The target is a single-stranded DNA-binding protein from Mucilaginibacter.

Target sequence: MLNRNTVNKVILMGYISNAPRWHKVESQLFLCFTLVTTERIKTVGEQQVHEEQHKVSVPANLADADVLVKGTTLYLQGRLQTKMVLDENKVRHYRSEIVALGIEPIEIKTPVLAQTAIH

Starting nanobody, numbered sequentially along the chain: QVQLVESGGGLVQAGGSLRLSCAASGSISNINSTGWYRQAPGKQRELVATIYSLGSIYYADSVKGRFTISRDNAKNTVYLQMNSLKPEDTAVYYCRHTALVGDEPYDYWGQGTQVTVSS

Here is the predicted structure of the unmutated complex.
Amino acid sequence: MLNRNTVNKVILMGYISNAPRWHKVESQLFLCFTLVTTERIKTVGEQQVHEEQHKVSVPANLADADVLVKGTTLYLQGRLQTKMVLDENKVRHYRSEIVALGIEPIEIKTPVLAQTAIH
Amino acid sequence: QVQLVESGGGLVQAGGSLRLSCAASGSISNINSTGWYRQAPGKQRELVATIYSLGSIYYADSVKGRFTISRDNAKNTVYLQMNSLKPEDTAVYYCRHTALVGDEPYDYWGQGTQVTVSS
């Protein structure tokens, strides 16, 4: 028995950027999509907005397809999972994805109504 | 084991109101969402409304403005107030919880309560 404890937890808040698709892996069904998060990254002498794309798989028992649609903003708790895929040349490719364990749509509130800039 | 018990269904005339209740027997920690689903004869089960752990709420378009989901944490109960009922609301209504148990996602379903709306 291993007597070491580790942590594999991911917390993200972002939006679904593509139409979710159903995908079956070893008889288990998942709703899959890309979640986009944005952040400011400082490089040498400047700040830039960076978008990070995260591959997300939601187990079917957590997935409400009417809720999880392109454009939905989400709060997500999950874990990282690395998948190995062989291509037609038997070369190994490793791809990271996030398996959702908890997911909730988030309403983005605008605290100040945009005053129309009609001038 | 956790059991969900729905109550409040029955026969009502069009334009009337009913309030459904979903009470959990036993303790469920780490609840992600509580939702109401309905299934009419010969149709697939459809999502009606969901309330999430952080308070976000979803309503299906067919019930917006007529139905209200709410939660009473002191009673460990979720309600669906159904106003301005229509014959097309006739269905068996099911309560569903989604939760994490030992870092595994689970969902729990009630046995359902019949709602019949006469014209």

Every structure and every effect on binding described here comes from computation, not from experiment.

The first mutant, Y52F+S56F, is predicted to bind more weakly than the starting nanobody, which remains the template (the best design so far). In the template's CDR2, Y52 lies against target E104 and P105, while S56 hydrogen bonds to both. The mutant cannot be placed reliably, but it lacks both hydroxyls and may crowd this target strand.

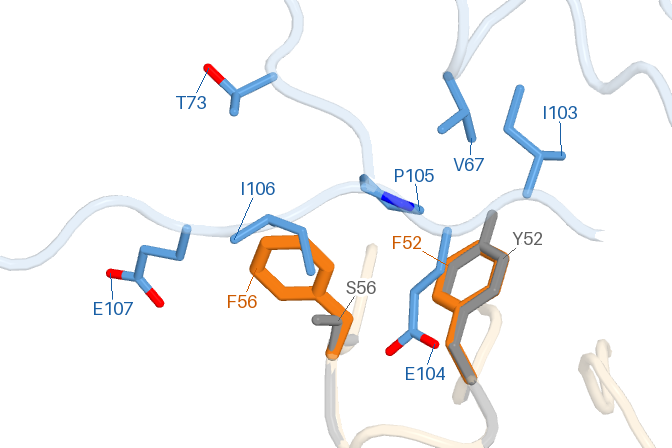
Y52F+S56F on the template's pose near target E104 and P105, with old side chains gray, new ones orange and target residues blue. Here and below, any dashes link polar atoms that lie close in one sampled model; only those that persist from model to model count as bonds in the text.

If the template is edited by Y58R+R96H+Y106F, it is expected to bind far less strongly. Binder Y58 normally covers target V67, and binder R96 reaches both target D64 and the N61 backbone. No dependable pose emerges. A shorter, mostly neutral histidine probably cannot keep the D64 salt bridge, though that swap is not tested alone.

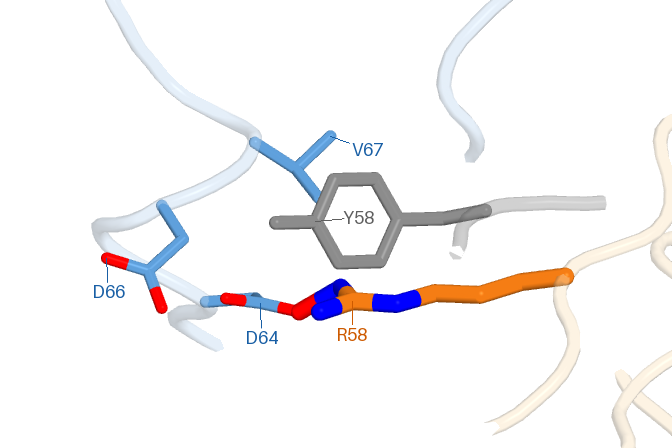
Y58R beside target D64, D66 and V67.

For N32S+P105F+D107P, the prediction is strongly unfavorable. In the template, N32 of CDR1 hydrogen bonds to the target I103 backbone, while CDR3 residues P105 and D107 rest on target L62 and N61, respectively. The mutant's placement is uncertain. Serine may fall short, and moving a proline could reshape CDR3.

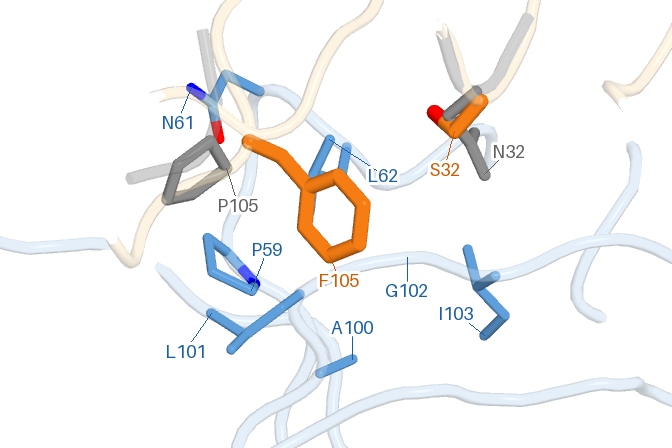
P105F and N32S on the template's pose near target N61, L62 and I103.

In our computational screen, G55N+Y106F leaves predicted binding about the same, and the template is kept. Before and after, binder position 55 only grazes target E104, and position 106 only grazes target N61. Neither swap seems to change anything the interface depends on.

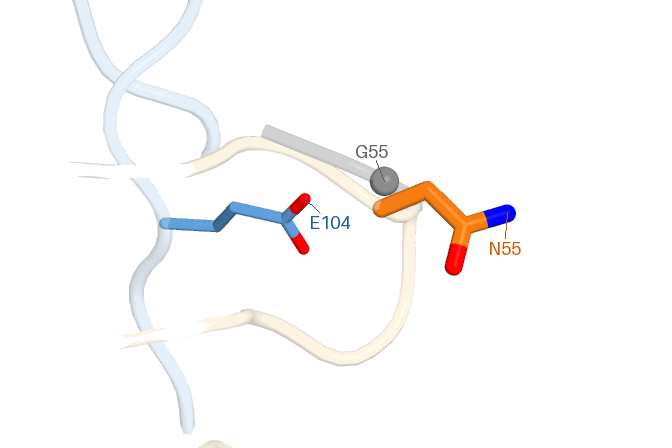
G55N next to target E104.

With N32L+L100F, the binder is expected to hold the target much more weakly. Leucine has no polar side-chain group to replace the bond from binder N32 to the target I103 backbone, and phenylalanine adds bulk where binder L100 meets target L101. Either could be responsible, and the model offers no trustworthy pose to decide.

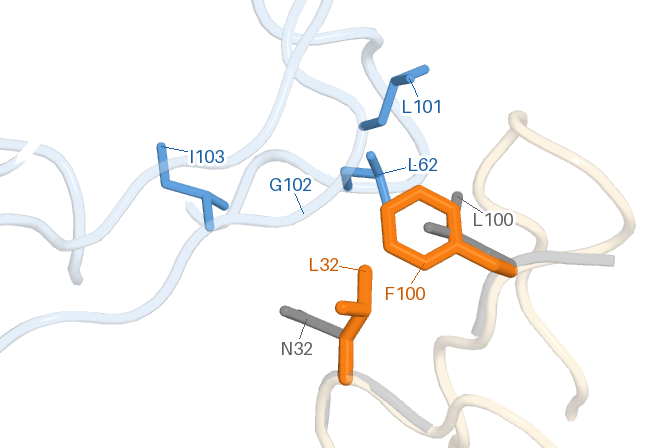
N32L+L100F on the template's pose near target L62, L101 and I103.

T98S+Y106E is computed to be favorable and becomes the template. Both CDR3 positions stay at the fringe of target N61, and the contact changes occur nearby: the binder A99 backbone gains a hydrogen bond to N61, and binder P105 shifts from target L62 to N61. This suggests that the loop settles differently, though neither swap can be credited alone.

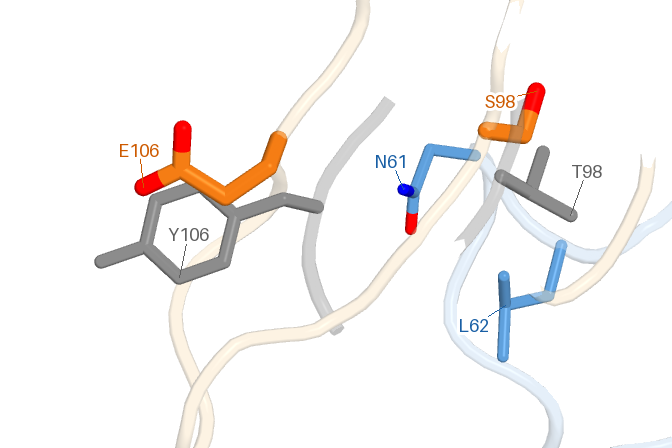
T98S+Y106E beside target N61 and L62.

The screen predicts that N32S+S56F+E106Q weakens binding greatly. Binder E106 has little contact to lose, but N32 engages target L62 and I103, and S56 makes several hydrogen bonds along target E104 and P105. The mutant finds no convincing pose, plausibly because two small polar contacts with the same strand are disturbed together.

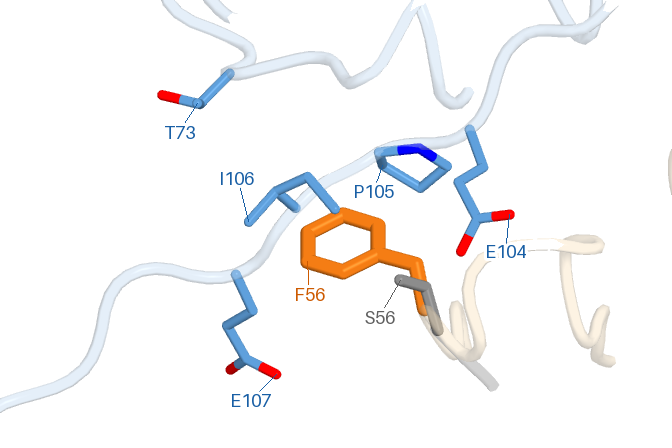
S56F on the template's pose near target E104, P105 and I106.

If the template takes Y52K+G102S, its modelled binding drops sharply. Binder Y52 now hydrogen bonds to target D64 as well as lying against target E104 and P105, whereas binder G102 has no stable partner. Lysine might seem suited to these acidic neighbors, yet the complex becomes uncertain. Losing the ring, or the glycine's flexibility, may outweigh any charge attraction.

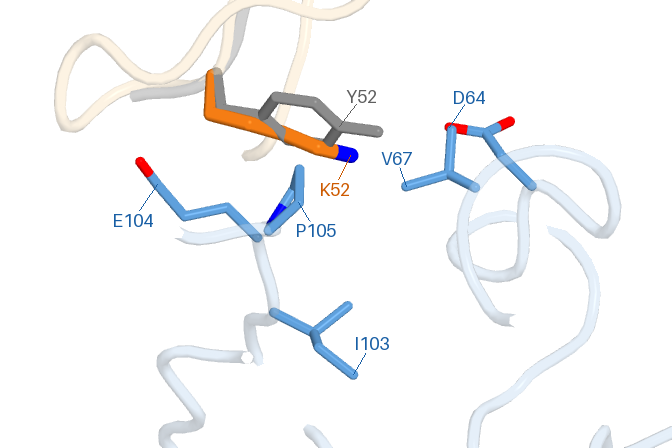
Y52K on the template's pose near target D64, E104 and P105.

Y52L+A99P+L100R comes out as highly unfavorable in the prediction. There is no reliable pose, but each swap threatens a contact. Leucine cannot replace the tyrosine's hydrogen bond to target D64, proline constrains the backbone that bonds to target N61, and arginine brings charge to the hydrophobic target pair L62 and L101.

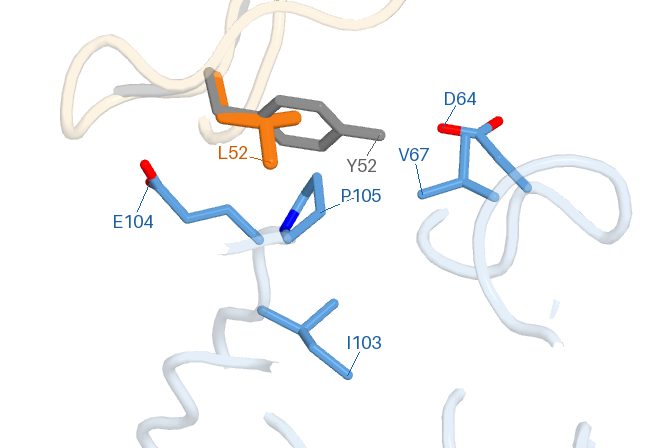
Y52L on the template's pose near target D64, V67 and P105.

In the screen, L54K+Y58F+A99H is predicted to weaken binding severely. Binder K54 keeps the leucine's contacts with target Y75 and E104, and F58 still covers target V67 while adding D66. Binder H99 loses the backbone hydrogen bond to target N61. That loss may contribute, but the contacts do not explain so large a drop.

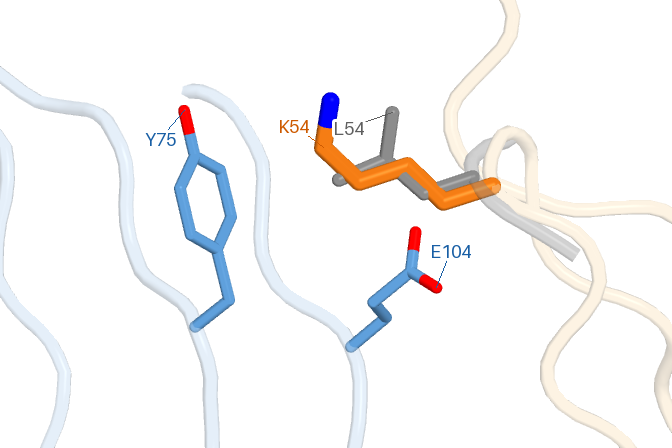
L54K beside target Y75 and E104.

Given N32R+S53D+D107R, the binder is expected to bind more strongly, and all three swaps enter the template. Where binder D107 hardly reached target N61, R107 lies against it, hydrogen bonds to the target N61 and A63 backbones, and forms a salt bridge with target D64. Binder R32 stays on target L62 and moves its hydrogen bond from the target I103 backbone to that of L101, while position 53 remains marginal.

Binder P105 trades its packing on target N61 for a backbone hydrogen bond and settles on target P59 and L62, while binder R96 and A99 lose their bonds to N61. Replacing an acid with a long cation near D64 is a plausible source of the gain, but it is not isolated.

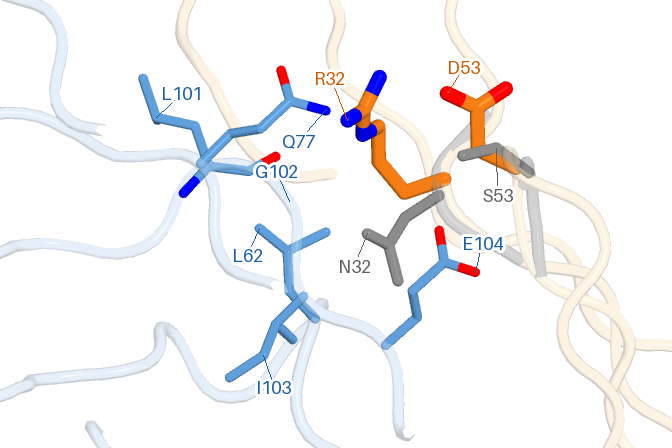
N32R and S53D near target L62, L101, I103 and E104.

For R96L+R107Q, the computed effect is very unfavorable. Both binder arginines form salt bridges with target D64, and neither replacement carries a charge. The mutant has no well-defined placement, which fits a need for positive charge facing this acidic loop.

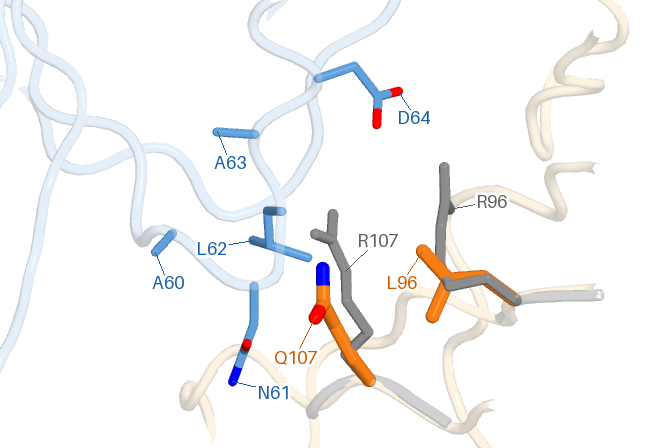
R96L+R107Q on the template's pose near target N61, A63 and D64.

Our screen predicts that Y52I+L54K greatly weakens binding. The nanobody adopts a different pose: I52 rests on target L62 and D64 without the tyrosine's hydrogen bond, and K54 leaves target Y75 and E104 to skim N61 and L62. Since K54 kept its contacts in an earlier mutant, losing Y52 is the likelier cause.

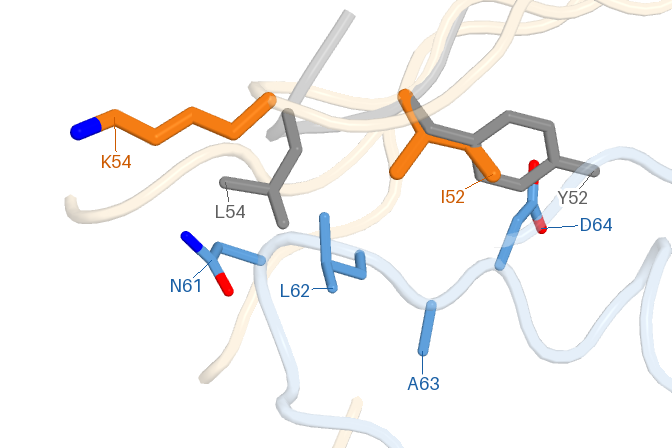
Y52I+L54K near target N61, L62 and D64, with the template overlaid on the mutant's pose.

If R32W+R107W is introduced, predicted binding becomes far weaker. The template's arginines combine packing on target L62 and N61 with hydrogen bonds to the target backbone. No credible pose is found with the tryptophans, whose rigid, neutral rings probably cannot reproduce that reach or the salt bridge from binder R107 to target D64.

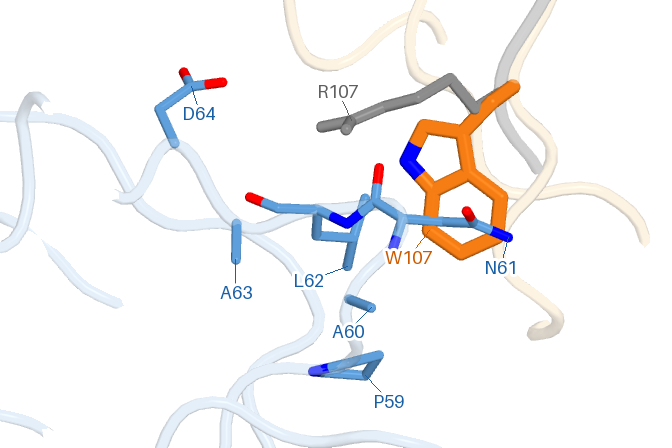
R107W on the template's pose near target N61, A63 and D64.

S98N+D103G is favorable in the model, and this mutant becomes the template. Binder N98 keeps the serine's hydrogen bond to the target N61 backbone and adds packing against target N61 and L62, while G103 gives up only a glancing contact with target L101. Elsewhere, binder D53 gains a backbone hydrogen bond to target E104 as Y52 moves off it, and binder R107 loses its target D64 salt bridge and N61 hydrogen bond. Better filling by asparagine, a more flexible CDR3, or both may outweigh those losses.

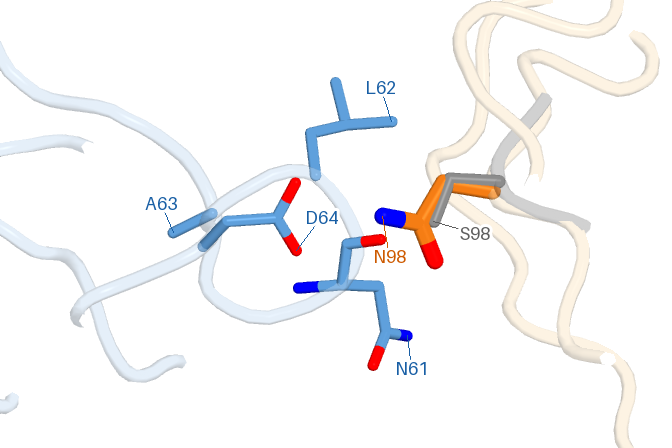
S98N beside target N61, L62, A63 and D64.

In the screen, R32Y+S33T+E106Q is predicted to reduce binding steeply. Binder R32 lies against target L62, whereas S33 and E106 only brush target D64 and N61, respectively. A poorly fitting ring at position 32 would agree with the tryptophan mutant, but without a dependable pose the cause stays open.

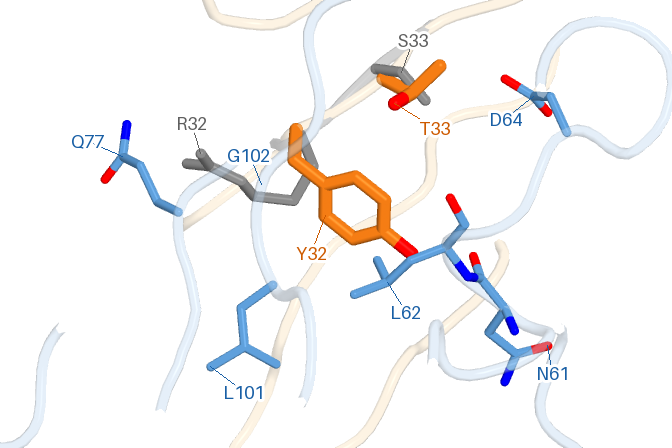
R32Y and S33T on the template's pose near target L62, D64 and L101.

With Y58T+R96I, the binder is expected to bind much less tightly. Threonine is probably too short to cover target V67 as the tyrosine does, and isoleucine removes the remaining salt bridge to target D64. The mutant cannot be positioned with confidence, and the two effects cannot be separated.

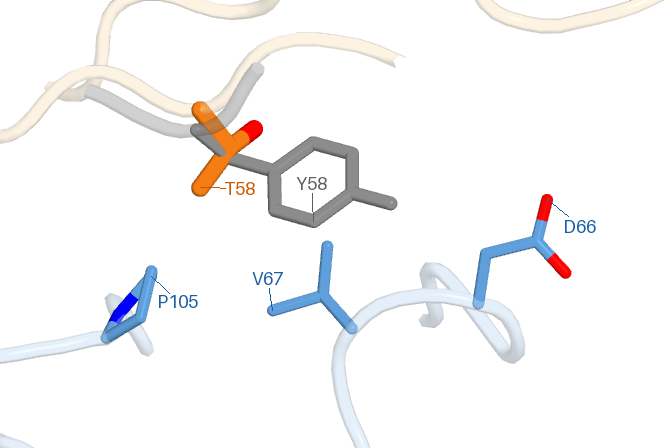
Y58T near target D66, V67 and P105.

The prediction for Y52W+P105Q is heavily unfavorable. Binder Y52 links target D64 and P105, while the binder's own P105 sits against target P59 and L62 and bonds through its backbone to N61. The modelled complex is unreliable. Tryptophan may not fit the tyrosine's place, and glutamine may loosen CDR3.

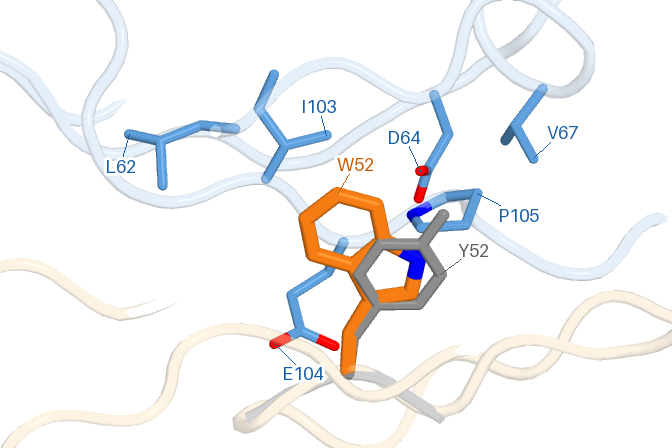
Y52W on the template's pose near target D64, E104 and P105.

Our screen predicts that S56G+Y58S+R96I makes binding far weaker. The swaps remove the hydroxyl beside target E104 and P105, the ring over target V67 and the charge paired with target D64. No secure pose remains, as might be expected when three contacts are trimmed at once.

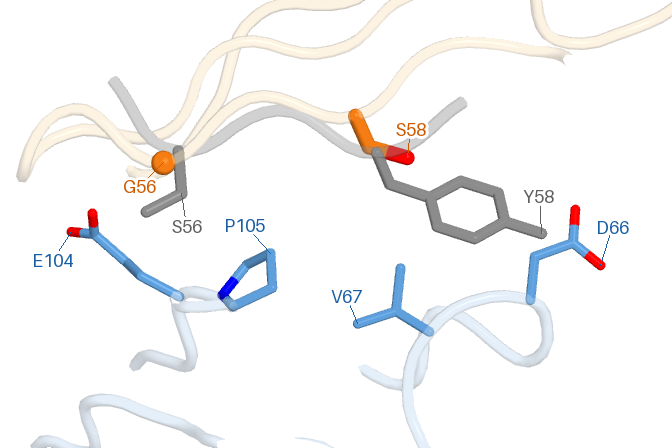
S56G and Y58S near target V67, E104 and P105.

The best design overall is the template formed by S98N+D103G, which differs from the start by N32R+S53D+T98N+D103G+Y106E+D107R. It is predicted to bind far better than the starting nanobody, with moderate confidence in the modelled interface.

Final sequence: QVQLVESGGGLVQAGGSLRLSCAASGSISNIRSTGWYRQAPGKQRELVATIYDLGSIYYADSVKGRFTISRDNAKNTVYLQMNSLKPEDTAVYYCRHNALVGGEPERYWGQGTQVTVSS

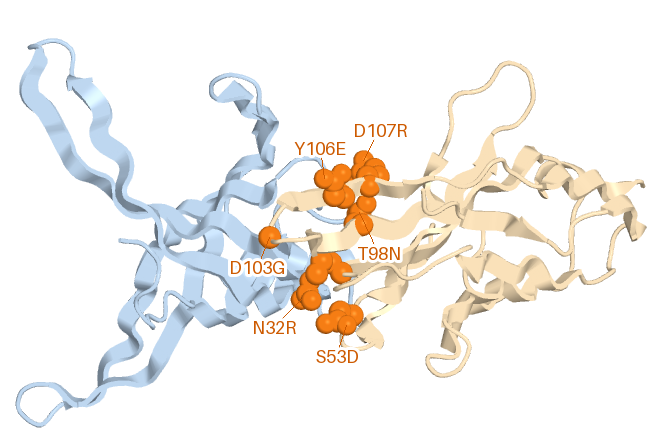
The whole final complex, with the target pale blue, the binder pale orange and side chains that differ from the start as orange spheres.

The predictions favor a binder that holds both the target's A60–V67 loop and its L101–P105 strand. Target D64 is best met by positive charge and hydroxyls, here binder R96, Y37 and Y52. The loop's backbone suits hydrogen-bond donors such as binder N98 and R107. Around target L62, the models favor nonpolar packing from binder L100 and P105, alongside the long, flexible R32. In CDR2, they favor tyrosine at 52 against target P105, leucine at 54 against target Y75, a small hydroxyl at 56 beside target E104, and a ring at 58 over target V67.

The predictions argue against replacing binder Y52, neutralizing R96, moving or adding CDR3 prolines, and placing aromatic bulk at binder positions 32 or 56. Every mutant combines several swaps, so these preferences for individual positions remain inferences.